The starting design is an antibody Fv, a pair of heavy-chain and light-chain variable domains, set against a RanBP2-type domain-containing protein from the Fusarium sambucinum species complex. Every structure and binding verdict here comes from computation, with no experimental data behind it.

Target sequence: MAPITGIIDIHKNWRCDCGTINSIAEKYCTNCKEPRKKGSHALTHNNLKIGTLGTVFTDGREHWLYDKYSVDAYNLVVAEGC

Starting design: VH: EVQLQQSGAELVKPGASVKLSCKASGYTSPTSIAHWVKQRPGRGLEWIGRIVEIFDDPKYNLKFKSKATLTVDKPSSTAYMQLSSLTSEDSAVYYCARRDLLDKSRRRYWGQGTTLTVSS VL: QAVVTQESALTTSPGETVTLTCRSSTGAVTTSNYANWVQEKPRHLFTGLIGGTSNRAPGVPARFSGSLIGNKAALTITGAQTEDEAIYFCALPLGNQLVFGGGTKLTVL

Predicted complex (target, then binder):
Amino acid sequence: MAPITGIIDIHKNWRCDCGTINSIAEKYCTNCKEPRKKGSHALTHNNLKIGTLGTVFTDGREHWLYDKYSVDAYNLVVAEGC
Amino acid sequence: EVQLQQSGAELVKPGASVKLSCKASGYTSPTSIAHWVKQRPGRGLEWIGRIVEIFDDPKYNLKFKSKATLTVDKPSSTAYMQLSSLTSEDSAVYYCARRDLLDKSRRRYWGQGTTLTVSS
Amino acid sequence: QAVVTQESALTTSPGETVTLTCRSSTGAVTTSNYANWVQEKPRHLFTGLIGGTSNRAPGVPARFSGSLIGNKAALTITGAQTEDEAIYFCALPLGNQLVFGGGTKLTVL
Repeated sequence: MAPITGIIDIHKNWRCDCGTINSIAEKYCTNCKEPRKKGSHALTHNNLKIGTLGTVFTDGREHWLYDKYSVDAYNLVVAEGC
Repeated sequence: EVQLQQSGAELVKPGASVKLSCKASGYTSPTSIAHWVKQRPGRGLEWIGRIVEIFDDPKYNLKFKSKATLTVDKPSSTAYMQLSSLTSEDSAVYYCARRDLLDKSRRRYWGQGTTLTVSS
Repeated sequence: QAVVTQESALTTSPGETVTLTCRSSTGAVTTSNYANWVQEKPRHLFTGLIGGTSNRAPGVPARFSGSLIGNKAALTITGAQTEDEAIYFCALPLGNQLVFGGGTKLTVL
């Protein structure tokens, strides 16, 4: 599937291996203090899983892999314009 | 054919809350989007907000953000709008308008409306 | 705050062609605004007519067409009929909000 570059608008949270849900703005888990890493879940605001963290580059860039179903649905929402 | 059934008329006192519903039939997938619209006596339509069923993701007109809460029950394809802290300004007819995001015509189907009367 | 403006009232006769317009306060209406047209008949009967500027919904009579004319969205009824007497709203997604016009009351005499 073709990943979307960058972070899509509905991606609000992520789940740490410890189970704690964190805002996308937090690069470290607020509970266990571990950084998000490959396999961390990408979540919507009500914690629906839409993808996973693929690669974390040495320069700090992150490459998120969103499910094809989620990408296709997101693009339809964008086309609604509101 | 898509059909929208809205909940029945409500007569409530100021300060109360009410939860209105809009059930769709004829959809085959969770790609539905539901808009909520307020119509007060006379003319004019005000957009309250919309919710996207698949993501359970609401967006609001800022005017209504503290008044309305939009939710959806995916299994029944029922959209809900809760209105809180009701005043006489909330007396209106409320419509849901829904479409399948895959429908390229972008036609929205409209429910029959729910009349809300807030009376002291 | 974006405002969508429509004629408040128009009168036509059976068989005539009438055009309703829909203007945005934020600029020219383009195909990227996905203009929508909705008909309201008595007893709160709302019917979606046009989506995406020009896409007639299934079951909507061919006399209804949507277009862009100048900087406005337009709904044209070619050969108006007495049952077309109704209020017509346009809606535009502007600034991530859905903005309704004030509606045009069409009288067919």

Numbering runs sequentially along each chain, without an antibody numbering scheme. The Fv sits over a helical stretch of the target, from Tyr69 to Glu80, and the short tail after it. In CDR-H2, heavy-chain Phe55 rests against target Ile10, Ser70, Ala73, Tyr74 and Val77. In CDR-H3, heavy-chain Leu101 and Leu102 cover target Leu76, while heavy-chain Arg99, Arg106 and Arg108 form salt bridges with target Glu80. Heavy-chain Arg50 and light-chain Pro93 and Leu98 surround the target's last residue, Cys82.

## Candidate 1: CDR-H2

Heavy-chain Phe55→Ala and Pro58→Gly together make a far poorer predicted binder, and the starting design remains the running best. No reliable pose emerges. Alanine lacks the bulk that covered the target helix, and glycine may loosen the loop where proline only grazed target His45. Either substitution could be responsible.

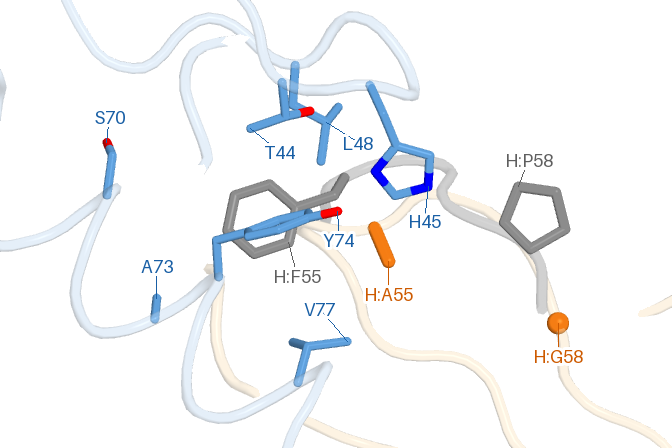
Heavy-chain Phe55→Ala and Pro58→Gly near target His45, Ala73, Tyr74 and Val77, with old side chains gray, new ones orange and target residues blue. The close-ups each come from a single predicted structure, whose polar contacts are dashed; the text counts only contacts that most of the models share.

## Candidate 2: CDR-L3

With light-chain Leu98→Thr, predicted affinity falls sharply, so leucine stays. It lies against target Cys82, whereas the threonine version cannot be placed with confidence. A shorter, more polar side chain probably makes a poor wall for the nonpolar cysteine.

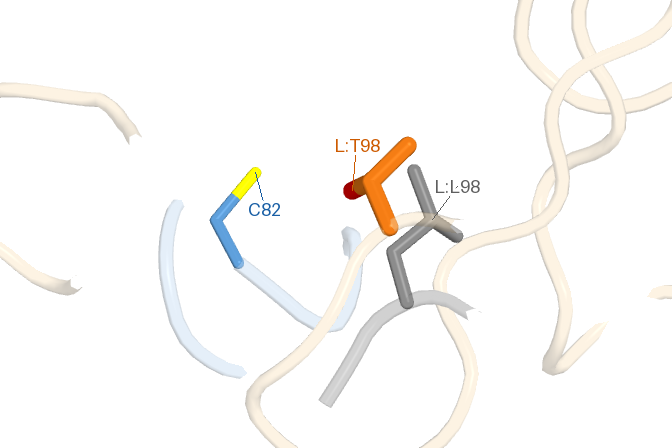
Light-chain Leu98→Thr beside target Cys82.

## Candidate 3: CDR-H1 and CDR-H2

Heavy-chain Ala34→Ile with Phe55→Leu is superior by the score and becomes the running best. Position 34 makes no stable target contact with either residue. Leu55 keeps target Ser70, Ala73 and Tyr74 but gives up Ile10 and Val77.

The pose also shifts. Heavy-chain Thr31 now meets target Tyr69, heavy-chain Ile54 reaches target Ser70, and heavy-chain Asp57 touches target Leu48. Meanwhile heavy-chain Ile33 and His35 let go of target Glu80, and heavy-chain Val52 leaves target Val77. The smaller leucine may let the loop settle differently, though Ile34 could contribute from within the antibody.

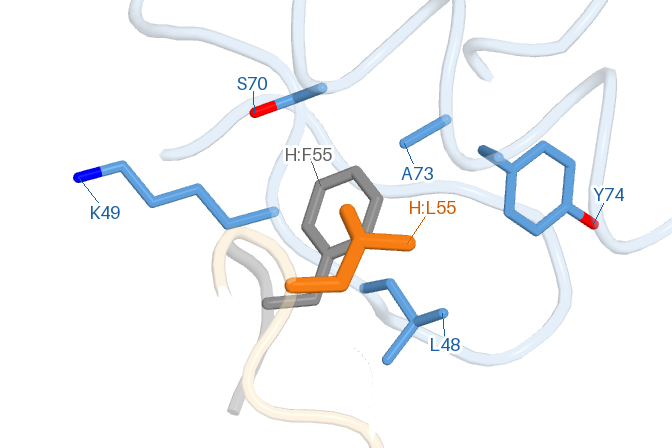
Heavy-chain Phe55→Leu near target Leu48, Ser70, Ala73 and Tyr74, with the old binder laid onto the new pose.

## Candidate 4: CDR-H3

Predicted affinity is much lower after heavy-chain Leu102→Gln, which is dropped. Leucine bridges target Tyr69 and Leu76, while glutamine holds no lasting contact. Heavy-chain Ile54 also loses target Tyr69 and Ser70, although heavy-chain Arg108 regains its salt bridge to target Glu80. A polar amide seems ill suited to this hydrophobic patch.

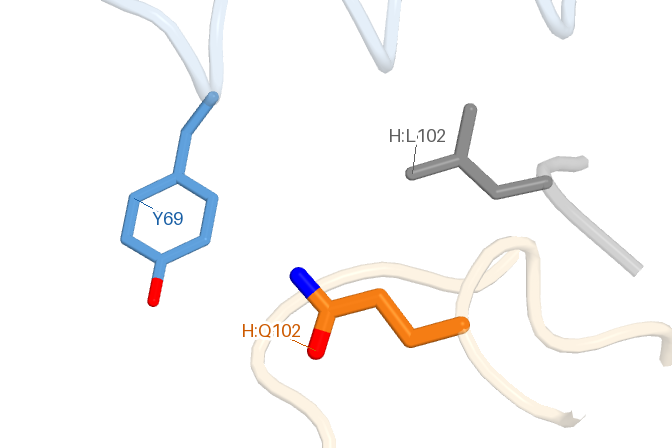
Heavy-chain Leu102→Gln near target Tyr69.

## Candidate 5: CDR-H3 and CDR-L1

Combining heavy-chain Leu102→Phe with light-chain Tyr34→His is computed to be unfavorable, and neither is kept. Phe102 retains target Tyr69 and Leu76 and adds Asp72 and Ala73. His34 stays against target Glu80, as tyrosine did, and hydrogen bonds to the backbone of Ala79.

Those local gains do not explain the result. The cost may lie in CDR-H2, where heavy-chain Ile54 and Asp57 part from target Ser70 and Leu48, respectively.

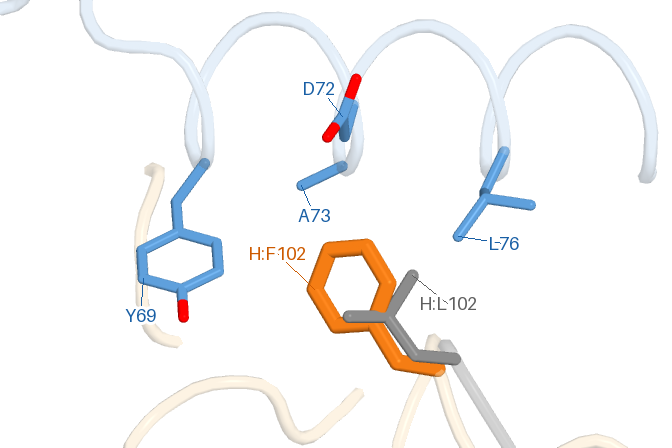
Heavy-chain Leu102→Phe among target Tyr69, Asp72, Ala73 and Leu76.

## Candidate 6: CDR-L3

Light-chain Asn96→Gly is far inferior by the score, leaving the running best in place. Asparagine only brushes target Gly81 and Cys82, whereas glycine forms a backbone-to-backbone hydrogen bond with Gly81. Yet heavy-chain Ile54, Asp57 and Leu101 lose target Ser70, Leu48 and Ala73, respectively. A more flexible loop may gain its local bond at the expense of the wider fit.

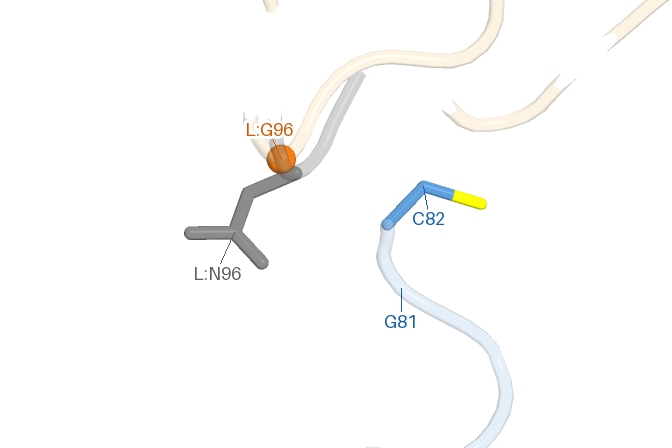
Light-chain Asn96→Gly next to target Gly81 and Cys82.

## Candidate 7: CDR-H3 and CDR-L3

Predicted affinity falls with heavy-chain Arg106→Gly and light-chain Pro93→Ser, so both are discarded. Glycine forfeits the arginine's salt bridge to target Glu80. Serine trades proline's contact with target Cys82 for a hydrogen bond to the Glu80 backbone, and heavy-chain Leu102 slips off target Leu76. Both substitutions could make their loops more mobile, and their effects cannot be separated.

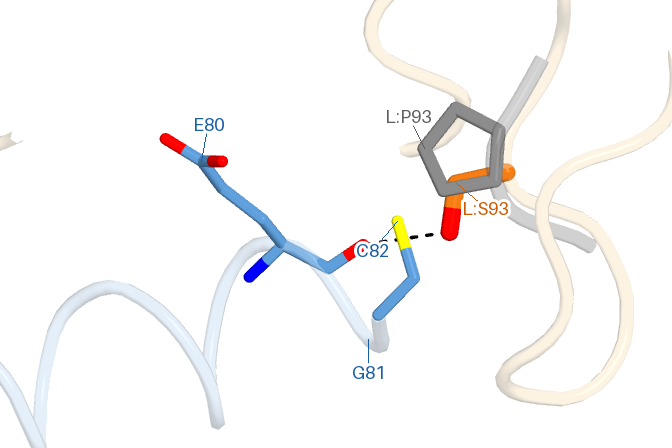
Light-chain Pro93→Ser near target Glu80, Gly81 and Cys82.

## Candidate 8: CDR-H1 and CDR-H2

Heavy-chain Pro30→Tyr plus Leu55→Tyr gives a much poorer predicted binder and is set aside. In the running best, Pro30 touches target Tyr69 and Leu55 sits on the helix. With the tyrosines, no dependable pose is found. Their large, hydroxyl-tipped rings may crowd the helix, but neither can be singled out.

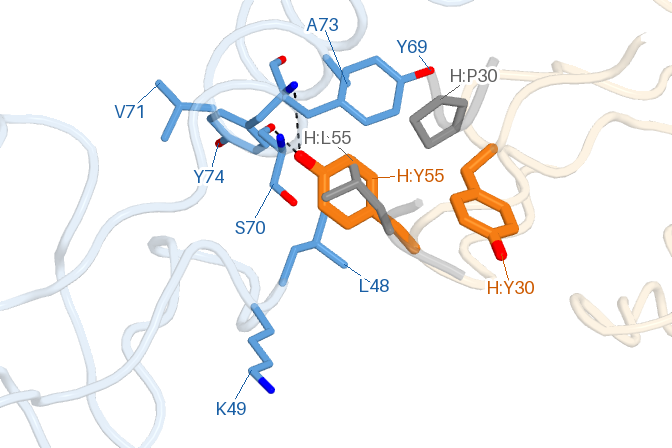
Heavy-chain Pro30→Tyr and Leu55→Tyr near target Tyr69, Ser70, Ala73 and Tyr74.

## Candidate 9: CDR-L1

Light-chain Tyr34→Gly is computed to be unfavorable, and tyrosine is retained. Its ring leans against target Glu80, a contact glycine has no side chain to make. The ring probably helps enclose the glutamate that the heavy-chain arginines hold.

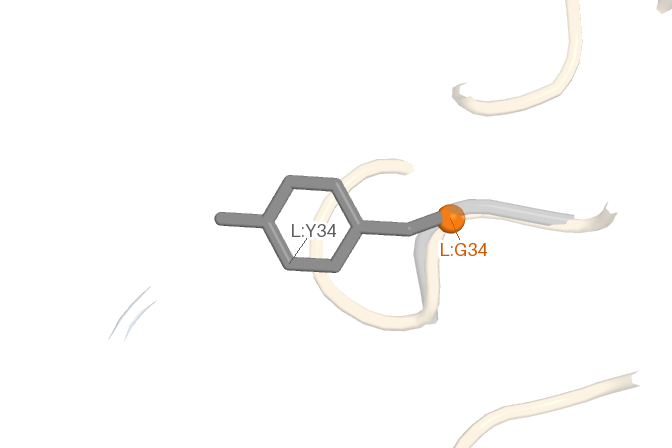
Light-chain Tyr34→Gly, with no target residue close enough to be drawn.

## Candidate 10: CDR-H3

Predicted affinity rises with heavy-chain Arg108→Gln, making this the running best. Arg108 paired with target Glu80 in the starting design, but has no stable contact in the pose adopted with candidate 3. Glutamine has none either, so contacts do not explain the gain. Removing an unpaired positive charge may ease repulsion within this arginine-rich loop.

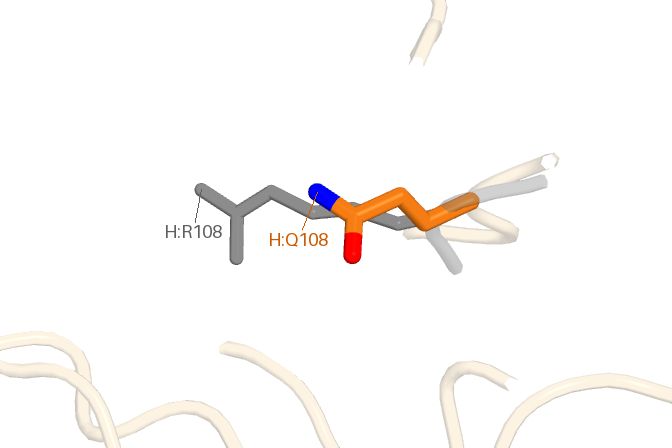
Heavy-chain Arg108→Gln, with no target residue near enough to appear.

## Candidate 11: CDR-H2

Heavy-chain Leu55→Phe, which restores the original residue, is strongly unfavorable by computation and is not kept. The ring recovers target Ile10 and Val77 but leaves Ser70. Heavy-chain Ile54, Asp57 and Leu101 also lose target Ser70, Leu48 and Ala73, respectively. As a lone substitution, this shows that leucine is preferred in this background, perhaps because its smaller size lets its neighbors reach the target.

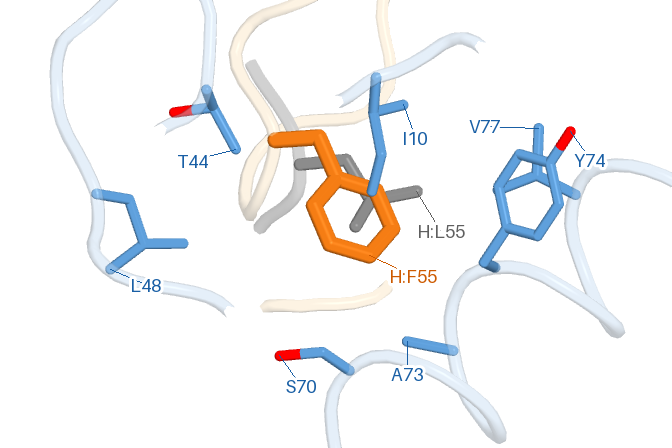
Heavy-chain Leu55→Phe near target Ile10, Ser70, Ala73, Tyr74 and Val77.

## Candidate 12: CDR-H2 and CDR-L3

When heavy-chain Leu55→Phe is paired with light-chain Asn96→Gly, predicted affinity is far lower than for the running best, which stands. Phe55 adds target Ile10 to leucine's contacts, and Gly96, much like asparagine, only skims the target's tail. Heavy-chain Asp56 gains hydrogen bonds to target His45 and Asn46, but the Ile54, Asp57 and Leu101 contacts lost in candidate 11 go again. The new bonds apparently cannot compensate.

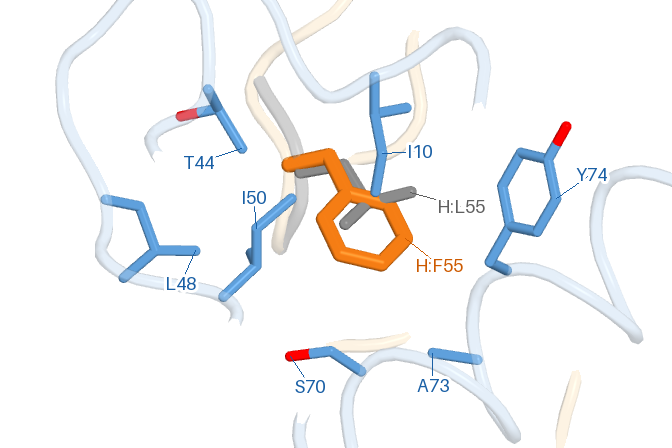
Heavy-chain Leu55→Phe beside target Ile10, Ser70, Ala73 and Tyr74.

## Candidate 13: CDR-H2 and CDR-H3

Heavy-chain Leu55→Phe with Lys104→Pro is markedly inferior by the score, and neither carries forward. Phe55 picks up target Ile10 and Leu48 while losing Ser70. Position 104 has no stable target contact before or after. Heavy-chain Ile54, Asp57 and Leu101 suffer the same losses as in candidate 11, so phenylalanine may account for the decline without any help from proline.

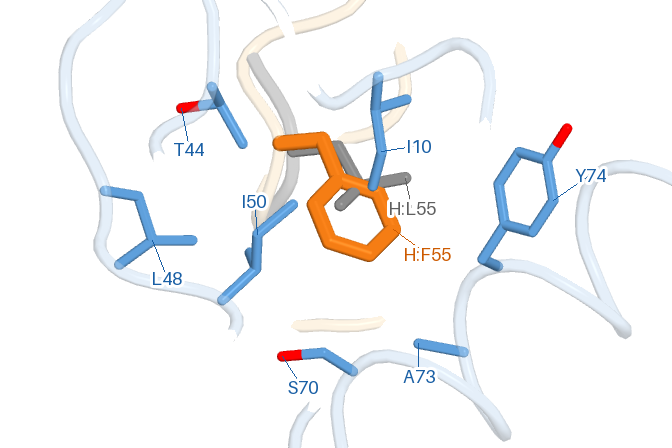
Heavy-chain Leu55→Phe near target Ile10, Leu48, Ala73 and Tyr74.

## Candidate 14: CDR-H2 and CDR-H3

Predicted affinity is essentially unchanged by heavy-chain Leu55→Phe with Arg106→Tyr, so the running best holds. Phe55 keeps leucine's contacts and adds target Leu48. Tyr106 only grazes target Glu80, where arginine formed a salt bridge.

Since Phe55 alone fares so poorly, Tyr106 appears to offset it, though the contacts do not show how. The cost of phenylalanine thus depends on context, and the Arg106 salt bridge is not always essential.

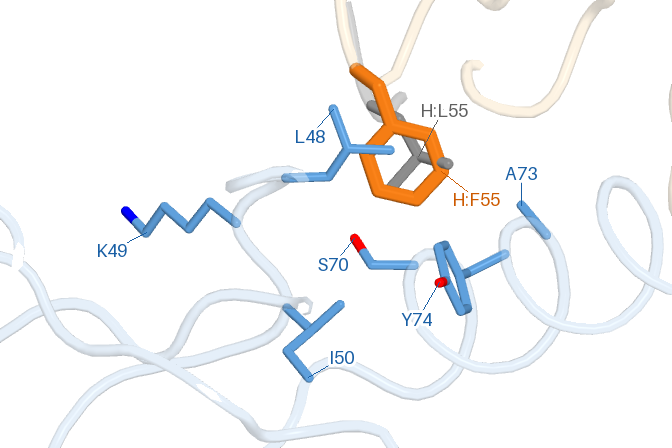
Heavy-chain Leu55→Phe among target Leu48, Ser70, Ala73 and Tyr74.

## Candidate 15: CDR-H2 and CDR-H3

Heavy-chain Leu55→Phe with Arg107→Lys is a far poorer predicted binder and is not adopted. Phe55 touches the same target residues as in candidate 14, and neither residue at 107 engages the target steadily. Here, however, heavy-chain Ile54 loses target Tyr69 and Ser70, and heavy-chain Leu102 loses target Leu76. That thinner coverage of the helix may outweigh a new hydrogen bond from heavy-chain Lys59 to the backbone of target Gly81.

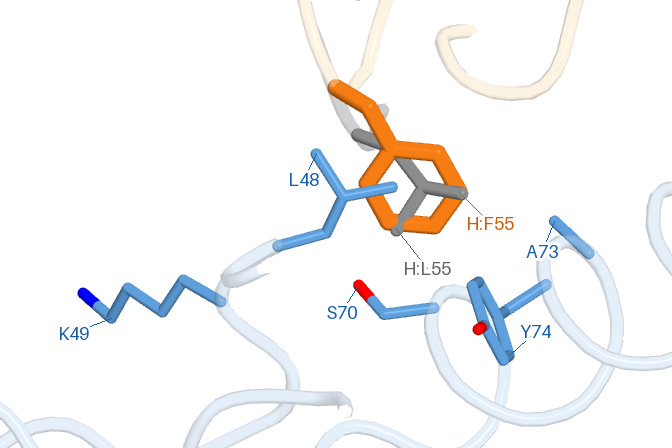
Heavy-chain Leu55→Phe alongside target Leu48, Ser70, Ala73 and Tyr74.

## The overall best design

Candidate 10 is the best design, carrying heavy-chain Ala34→Ile, Phe55→Leu and Arg108→Gln. Its predicted affinity is far higher than the starting design's, and its interface is modelled with moderate confidence.

Final design: VH: EVQLQQSGAELVKPGASVKLSCKASGYTSPTSIIHWVKQRPGRGLEWIGRIVEILDDPKYNLKFKSKATLTVDKPSSTAYMQLSSLTSEDSAVYYCARRDLLDKSRRQYWGQGTTLTVSS VL: QAVVTQESALTTSPGETVTLTCRSSTGAVTTSNYANWVQEKPRHLFTGLIGGTSNRAPGVPARFSGSLIGNKAALTITGAQTEDEAIYFCALPLGNQLVFGGGTKLTVL

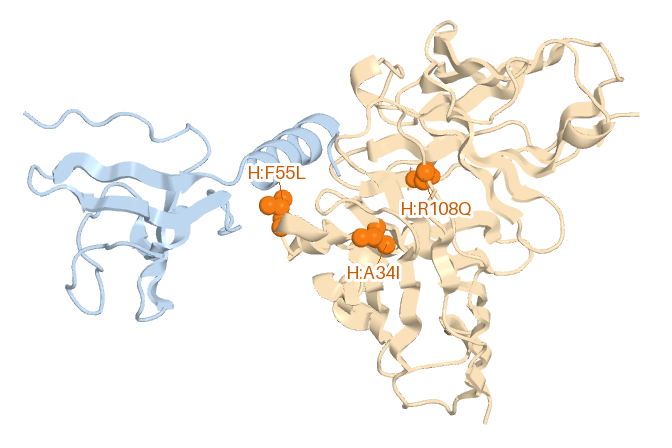
The whole final complex, with the target pale blue, the binder pale orange and side chains that differ from the start as orange spheres.

## What this target wants

Along the target helix, the predictions favor medium-sized aliphatic side chains. Heavy-chain Ile54 and Leu55 cover target Tyr69, Ser70, Ala73 and Tyr74, while heavy-chain Leu101 and Leu102 extend the coverage to target Asp72, Leu76 and Val77. Heavy-chain Thr31 and Asp57 add contacts with target Tyr69 and Leu48, respectively.

At target Glu80, the favored design supplies positive charge from heavy-chain Arg99 and Arg106 and an aromatic ring from light-chain Tyr34, with a neutral residue at heavy-chain 108. At target Cys82, it offers a backbone hydrogen bond from heavy-chain Arg50 and close contact from heavy-chain Lys59 and light-chain Pro93.

The predictions argue against glutamine at heavy-chain 102, threonine at light-chain 98, glycine at light-chain 34 or 96 and, in most combinations tried, an aromatic ring at heavy-chain 55. They also favor preserving the whole fit, since extra contacts at one position repeatedly accompany losses along the helix and lower predicted affinity.